Target, the gas vesicle synthesis protein GvpO from Clostridium (possibly one domain of it): MLMVSIINSVNKFFEEVLEEKCRILGVVKDGENWKSICEVQIDPEYTTRKGIGDMVEIYNVYLDDKQEIVGYEVVSTQRRAMENNGFI

Starting antibody Fv, with heavy and light chains each numbered sequentially: VH: EVQLVESGGGVVQPGGSLRLSCAASGFEFQFFNVSWIRQAPGKGLEWVSGIGSLFNKKYYRDSVKGRFTISRDNSRKTLYLQMNSLRAEDTAVYYCARELRGSSPGSAFDYWGQGTTVTVSS VL: DIVMTQTPLSLPVTPGEPASISCRSNQDLVDDNGIDNLEWYLQKPGQSPRLLIYKDGIQYSGVPDRFSGSGAGTDFTLRISRVEAEDVGVYYCMQSLQLPYTFGQGTKVDIK

The predicted pose of the binder on its target:
Amino acid sequence: MLMVSIINSVNKFFEEVLEEKCRILGVVKDGENWKSICEVQIDPEYTTRKGIGDMVEIYNVYLDDKQEIVGYEVVSTQRRAMENNGFI
Amino acid sequence: EVQLVESGGGVVQPGGSLRLSCAASGFEFQFFNVSWIRQAPGKGLEWVSGIGSLFNKKYYRDSVKGRFTISRDNSRKTLYLQMNSLRAEDTAVYYCARELRGSSPGSAFDYWGQGTTVTVSS
Amino acid sequence: DIVMTQTPLSLPVTPGEPASISCRSNQDLVDDNGIDNLEWYLQKPGQSPRLLIYKDGIQYSGVPDRFSGSGAGTDFTLRISRVEAEDVGVYYCMQSLQLPYTFGQGTKVDIK
């Protein structure tokens, strides 16, 4: 299944190339290509010490039409999405 | 296993040119931002230039802008620095360095090469 | 450019004792998210620099726990809780808030 293949490729990329664990927030088609939106948690011990709460780095991960990773960027650093306390 | 190996240093007269290379191995070079950082004899560290992984955007400190050109060849896993119009103050050991987790602006340099020496003297 | 000033420039130490190195910037290094964009490196004699601490508090993988970073705004401290003989070398702070990235002058740590 194409979506499962993309998710596996992105997880493998983070684990093997970036040496990070990610949470995939979404996958969108971008023309003939794909973009995955991922988050990586900043060390909770560090963010607690700085008093800034749970923080994540948000990544865009770009895949080509063969579902191969071609690039990534860190888009922002932000508080983790507030699903449990949040807006509707 | 991650290695960065600089080469291309040498002795050159003021106004001369050199091209530095940095051969990368042990990691997926194309996904990392990389920089040149130099250290003059007996002095501290100075960031010189960087190049991004996604769009190959090129960044320079002001004192080298217009004289130095950074570039990369991802198929050869190699970073380059073309240095023109060299001055005595460019004399230094030049290190190639990898940015941790490829963020811009700002990051840390987690792997460094052993450096290549550039000497500009008459 | 952001100017980074380290003190002391030379720090003789005895193994087993604590050591501290100060780094001060001429402008605030905190970003909009409250993260301090300050790094610490060690350059051992005859070697290339090694990353110790980034974002003023995250230890790089494989760095001993005796190294810690603290501070905020413009004033930052690297602490070595118990110096070992292998810790000799020159320590540099670097700001990574904005280009060009800039380093302090270095602090030479040496055994008495």

The site spans target strands, including the stretch from Val70 to Arg79, and neighboring helices carrying Phe13, Val17, Tyr46 and Lys50. At the start, the heavy chain lies against target Phe13, Val17, Glu20 and Val70 to Glu73, while the light chain meets Tyr46, Arg49, Lys50, Met55 and Thr77. All structures and effects here come from computation, and none has been measured experimentally.

## Round 1

Problem: What happens when heavy phenylalanine 31 goes to leucine, heavy leucine 54 to isoleucine and light lysine 55 to asparagine?

Solution: The variant ranks far worse and cannot be placed reliably. In the parent sequence, heavy Phe31 nestles among target Phe13, Val17 and Ile69 to Tyr72, heavy Leu54 meets target Tyr62, and light Lys55 hydrogen-bonds to the target Tyr46 backbone. Leucine may underfill the ring's space, but any of the mutations could be responsible.

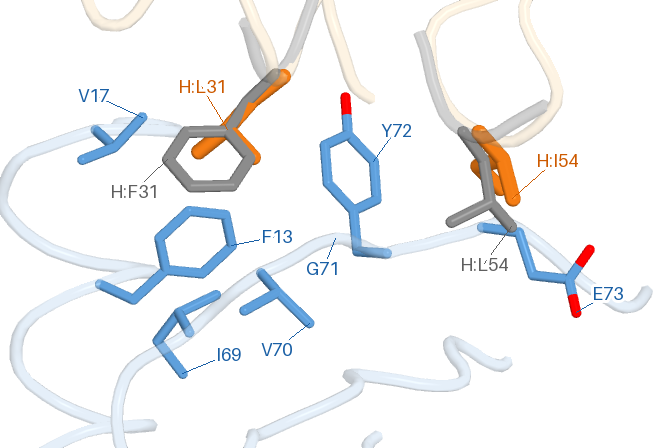
Heavy phenylalanine 31 to leucine and leucine 54 to isoleucine near target Phe13, Val17 and Tyr72, with old side chains gray, new ones orange and target residues blue. These views use one predicted model apiece and draw its polar contacts as dashes; the description keeps to bonds found in a majority of the models.

## Round 2

Problem: What does heavy leucine 100 to arginine do?

Solution: It is predicted to be advantageous and enters the parent sequence. This CDR-H3 leucine makes no lasting contact, whereas the long, positive arginine forms a salt bridge with target Glu20. That gain apparently outweighs heavy Phe31 losing its packing against target Tyr72.

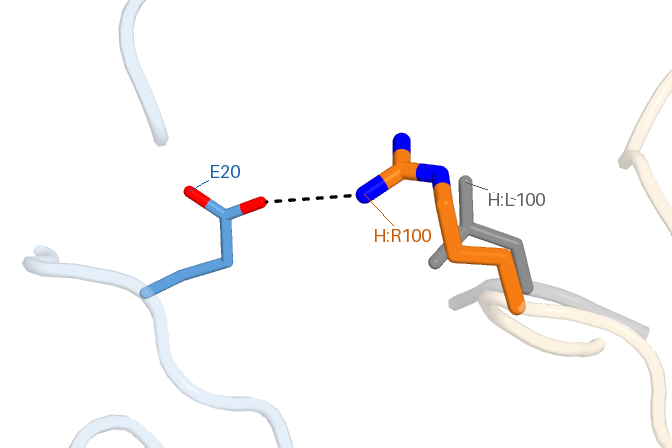
Heavy leucine 100 to arginine beside target Glu20.

## Round 3

Problem: How do light aspartate 36 to asparagine and light glycine 57 to aspartate fare together?

Solution: They rank worse. Position 36 trades its salt bridge with target Lys50 for a hydrogen bond to the Tyr46 backbone. Light Asp57 pairs with target Arg49 and Lys50, but the light framework's Gly71 loses its hydrogen bond to Lys50. New salt bridges do not guarantee a net gain.

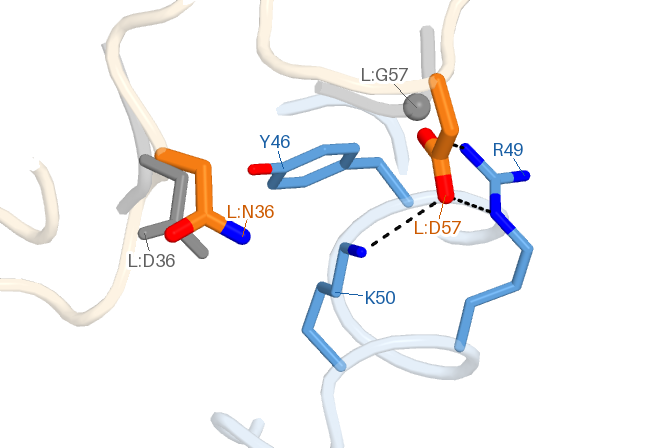
Light glycine 57 to aspartate and aspartate 36 to asparagine with target Tyr46, Arg49 and Lys50.

## Round 4

Problem: What follows from heavy phenylalanine 32 to leucine with light lysine 55 to threonine?

Solution: The pair is predicted to be tolerated, ranking about level, and the parent sequence stays. The smaller side chains give up target Val17 and Tyr46, respectively, and only graze the surface. The antibody shifts, bringing heavy Arg100 to target Glu57 and heavy Arg101 to target Val74, which may offset the losses.

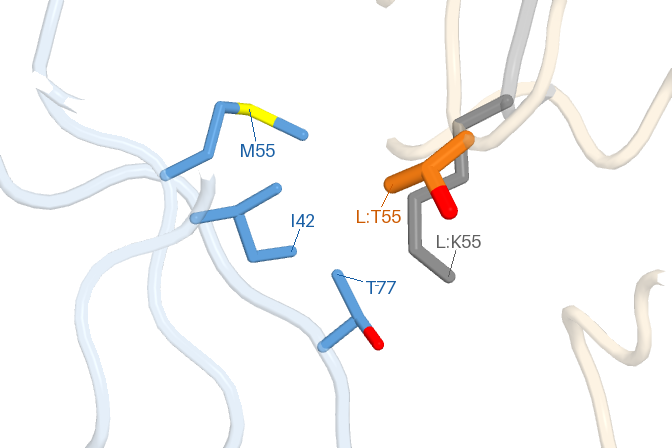
Light lysine 55 to threonine near target Ile42, Met55 and Thr77.

## Round 5

Problem: What comes of heavy leucine 54 to phenylalanine, heavy glycine 102 to serine and light asparagine 33 to aspartate?

Solution: The trio ranks better and is carried forward. In CDR-H2, Phe54 keeps target Tyr62 and Gly71 and exchanges Glu73 for the greasier Val70. Heavy Ser102 retains glycine's bond to the target Tyr72 backbone and adds backbone pairing with Val74. In CDR-L1, Asp33 hydrogen-bonds to target Ser76 and the Thr77 backbone, where asparagine merely rested against Met55 and Thr77.

The antibody also shifts: heavy Arg100 pairs with target Glu57, while light Asp36 and Lys55 release target Lys50 and Tyr46. No single mutation can claim the credit.

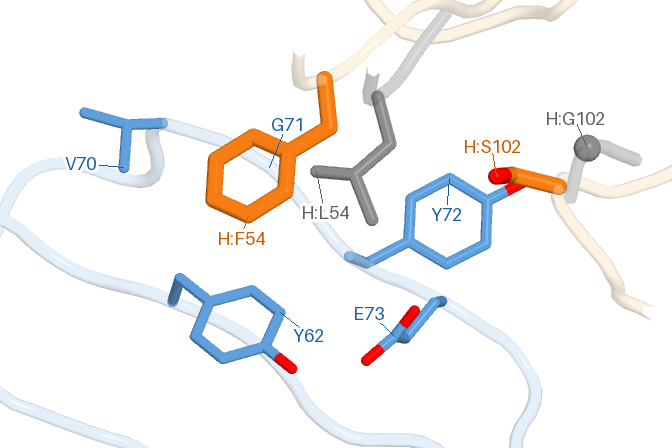
Heavy leucine 54 to phenylalanine and glycine 102 to serine with target Tyr62 and Val70 to Glu73.

## Round 6

Problem: What is the effect of light isoleucine 35 to valine?

Solution: The mutation is predicted to be damaging. Isoleucine spans target Met55 and Thr77, while valine, one carbon smaller, reaches only Thr77. The lost hydrophobic contact is the likely cost.

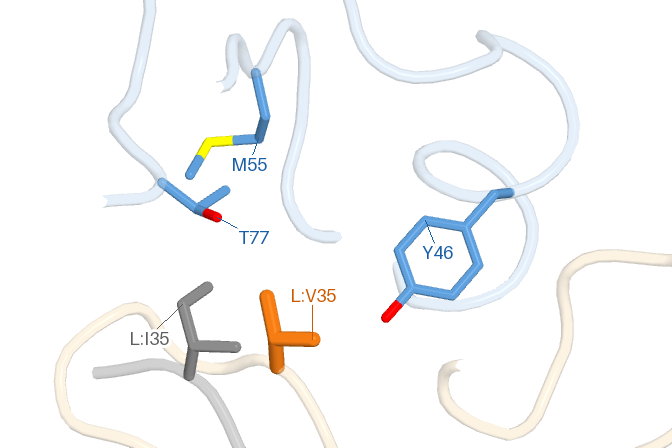
Light isoleucine 35 to valine near target Met55 and Thr77.

## Round 7

Problem: How does heavy phenylalanine 31 to valine fare alongside light isoleucine 58 to valine?

Solution: This variant ranks far worse, with no dependable placement. Heavy Phe31 fills the hydrophobic patch around target Phe13 and Val17, and light Ile58, in CDR-L2, leans on target Ile42 and Tyr46. Shrinking both plausibly loosens the contact of each chain at once.

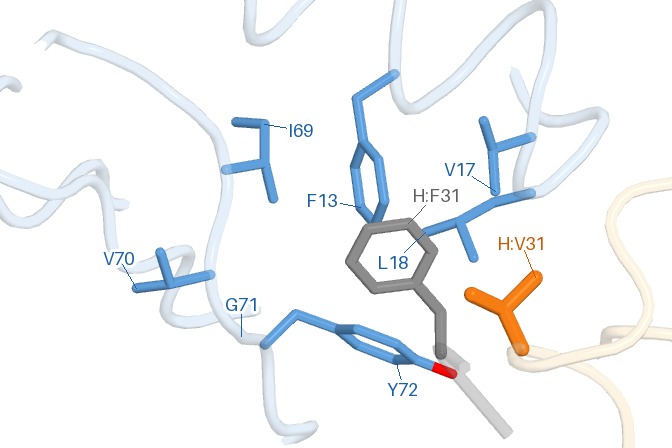
Heavy phenylalanine 31 to valine among target Phe13, Val17 and Ile69.

## Round 8

Problem: What about heavy arginine 100 to phenylalanine with heavy arginine 101 to tyrosine?

Solution: The pair is predicted to be severely damaging, and the model cannot settle on a complex. In the parent sequence, Arg100 pairs with target Glu57. Arg101 pairs with target Glu20, hydrogen-bonds to Tyr59 and the Leu18 backbone, and lies along Tyr72 and Val74. Aromatic rings offer bulk but cannot make those salt bridges.

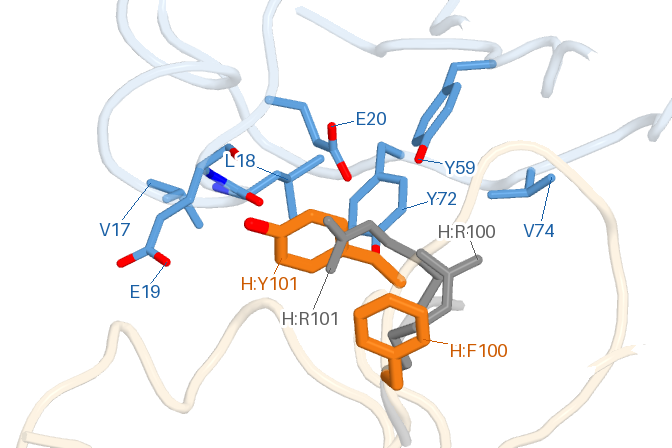
Heavy arginine 101 to tyrosine and arginine 100 to phenylalanine near target Leu18, Glu20 and Tyr59.

## Round 9

Problem: Where do heavy phenylalanine 31 to arginine and heavy phenylalanine 32 to serine lead?

Solution: They rank far worse, leaving the binding position uncertain. These CDR-H1 rings together cover target Phe13, Val17, Leu18 and Ile69. A charge and a small hydroxyl are probably poor partners for so oily a surface.

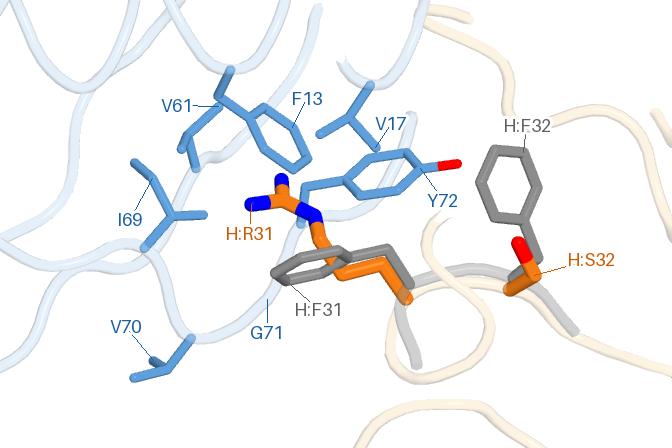
Heavy phenylalanine 31 to arginine and phenylalanine 32 to serine near target Phe13, Val17 and Ile69.

## Round 10

Problem: What results from heavy glutamate 28 to threonine and heavy serine 103 to proline?

Solution: The design ranks far worse and docks differently. Position 28 leaves target Val17 to hydrogen-bond with Glu16, and position 103 leaves target Val74 for Leu18, Glu20 and Val40. Proline restricts the backbone and may reshape CDR-H3, though its effect is not isolated.

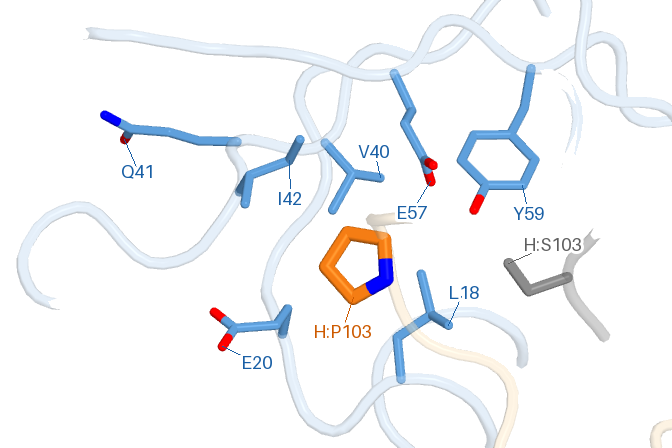
Heavy serine 103 to proline near target Leu18, Glu20 and Val40.

## Round 11

Problem: How does the antibody respond to heavy phenylalanine 31 to tyrosine, heavy phenylalanine 32 to methionine and light isoleucine 58 to valine?

Solution: The set is predicted to be strongly damaging, and no trustworthy arrangement emerges. Although conservative, the mutations alter the cover over target Phe13, Val17 and Leu18 while trimming the side chain against Ile42 and Tyr46. Modest disturbances may add up.

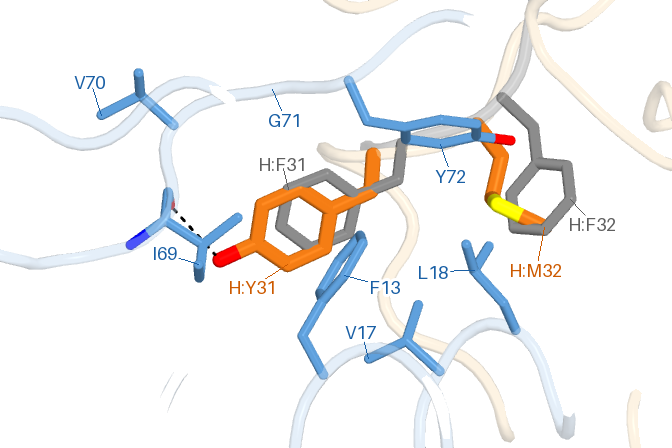
Heavy phenylalanine 31 to tyrosine and phenylalanine 32 to methionine near target Phe13, Val17 and Leu18.

## Round 12

Problem: What if heavy phenylalanine 31 goes to tyrosine, heavy arginine 101 to serine and heavy serine 102 to glycine?

Solution: The result ranks far worse. Heavy Tyr31 keeps target Phe13 and Val17 and gains Tyr72, but loses Ile69 to Gly71. Heavy Ser101 only brushes the surface, forfeiting arginine's salt bridge to target Glu20 and its hydrogen bonds. Heavy Gly102 lacks the backbone pairing with target Val74. New light-chain bonds to target Asp43 and Arg79 apparently cannot compensate.

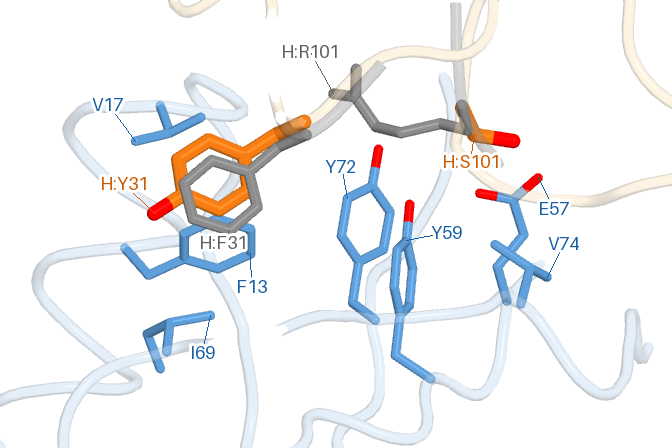
Heavy phenylalanine 31 to tyrosine and arginine 101 to serine with target Phe13, Val17, Tyr59 and Tyr72.

## Round 13

Problem: How do heavy arginine 100 to lysine and light lysine 55 to arginine compare with the parent sequence?

Solution: They rank far worse, without a credible docking. Both preserve charge, so shape may matter: lysine lacks the forked group that arginine offers target Glu57, and arginine adds bulk near target Thr77. The contacts do not reveal which matters more.

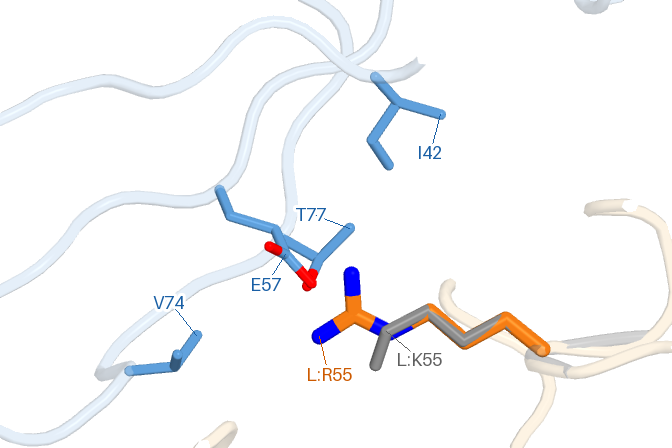
Light lysine 55 to arginine near target Glu57, Val74 and Thr77.

## Round 14

Problem: What do heavy serine 102 to tryptophan and light glycine 57 to asparagine bring?

Solution: Heavy damage is predicted, and the complex is left unresolved. Heavy Ser102 sits against the backbone of target Tyr72 and Val74, where a large indole may not fit. Light Gly57 only skims target Tyr46 and Ile52, but replacing it could also constrain its loop.

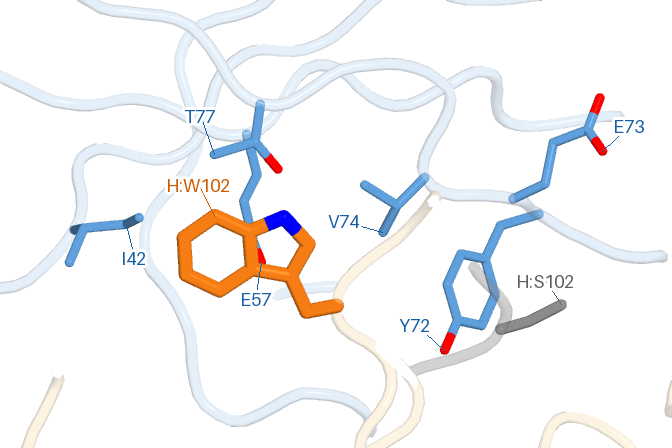
Heavy serine 102 to tryptophan near target Tyr72, Glu73 and Val74.

## Round 15

Problem: What does heavy arginine 100 to glutamine do by itself?

Solution: It ranks far worse, and the antibody's position becomes uncertain. Glutamine is shorter and neutral, so it cannot form the salt bridge with target Glu57. The present parent sequence seems to depend on that pairing, although the starting design docks with leucine here.

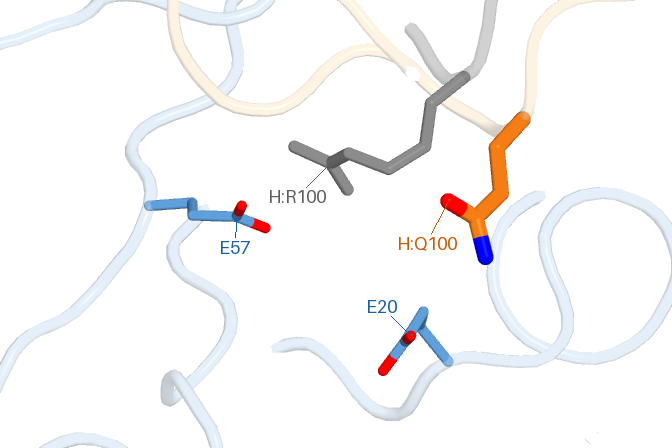
Heavy arginine 100 to glutamine near target Glu20 and Glu57.

## Round 16

Problem: What is the outcome of heavy phenylalanine 32 to leucine with light aspartate 33 to valine?

Solution: The combination is predicted to be very damaging. Heavy Leu32 leaves target Val17 and Leu18, and light Val33 touches target Met55 and Thr77 but loses aspartate's hydrogen bonds. The antibody shifts, regaining light-chain bonds to target Lys50 and Tyr46 while heavy Arg100 loses target Glu57. Leu32 is tolerated in round 4, which casts suspicion on Val33, but the background differs.

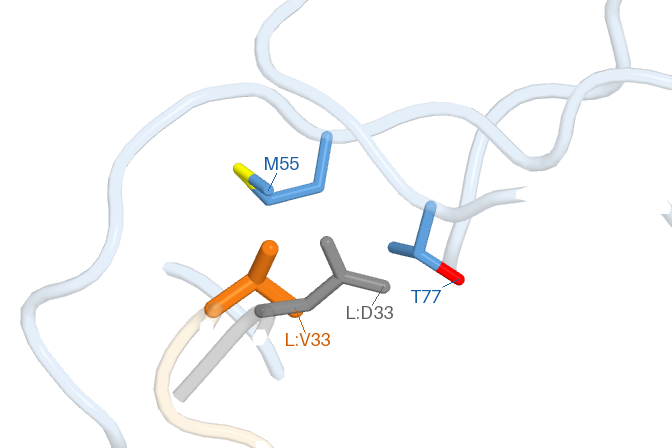
Light aspartate 33 to valine beside target Met55 and Thr77.

## Round 17

Problem: How do light aspartate 36 to asparagine and light isoleucine 58 to methionine fare?

Solution: The pair ranks far better and is kept. Position 36 has no lasting contact before or after. The longer, flexible Met58 retains target Ile42 and Tyr46 and extends to Thr47 and Met55. Heavy Ser104 also gains backbone pairing with target Val74, and light Asp56 bonds to the target Arg79 backbone. The contacts point to methionine, but removing the charge at 36 may help too.

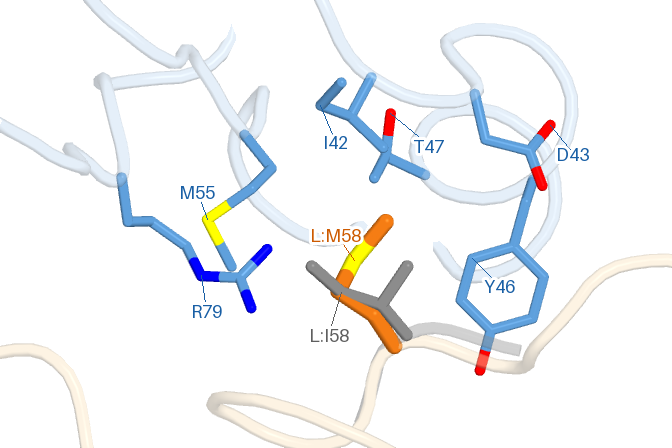
Light isoleucine 58 to methionine among target Ile42, Tyr46, Thr47 and Met55.

## What the target wants

The round 17 design is the best overall and ranks far better than the start, with a confidently predicted interface. It carries the new heavy Phe54, Arg100 and Ser102 and light Asp33, Asn36 and Met58.

Final sequence: VH: EVQLVESGGGVVQPGGSLRLSCAASGFEFQFFNVSWIRQAPGKGLEWVSGIGSFFNKKYYRDSVKGRFTISRDNSRKTLYLQMNSLRAEDTAVYYCARERRSSSPGSAFDYWGQGTTVTVSS VL: DIVMTQTPLSLPVTPGEPASISCRSNQDLVDDDGINNLEWYLQKPGQSPRLLIYKDGMQYSGVPDRFSGSGAGTDFTLRISRVEAEDVGVYYCMQSLQLPYTFGQGTKVDIK

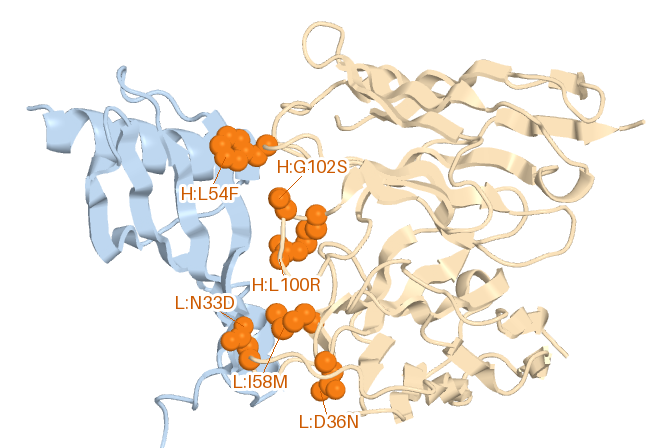
The final complex, with the target pale blue, the antibody pale orange and side chains that differ from the start as orange spheres.

The predictions favor phenylalanines at heavy 31, 32 and 54 over the surface formed by target Phe13, Val17, Leu18, Tyr62 and Val70. They favor arginines at heavy 100 and 101 for target Glu57 and Glu20, and serines at heavy 102 and 104, whose backbones pair with target Val74. On the light chain, they favor aspartate at 33 for target Ser76 and Thr77, isoleucine at 35 for Met55, and methionine at 58 for Ile42, Tyr46 and Thr47.

They disfavor shortening light Ile35 and replacing heavy Arg100 with glutamine, the losses seen in isolation. On evidence from combined mutations, they also advise against replacing heavy Phe31 or Arg101, adding bulk at heavy 102, placing proline at heavy 103, or shrinking light 58.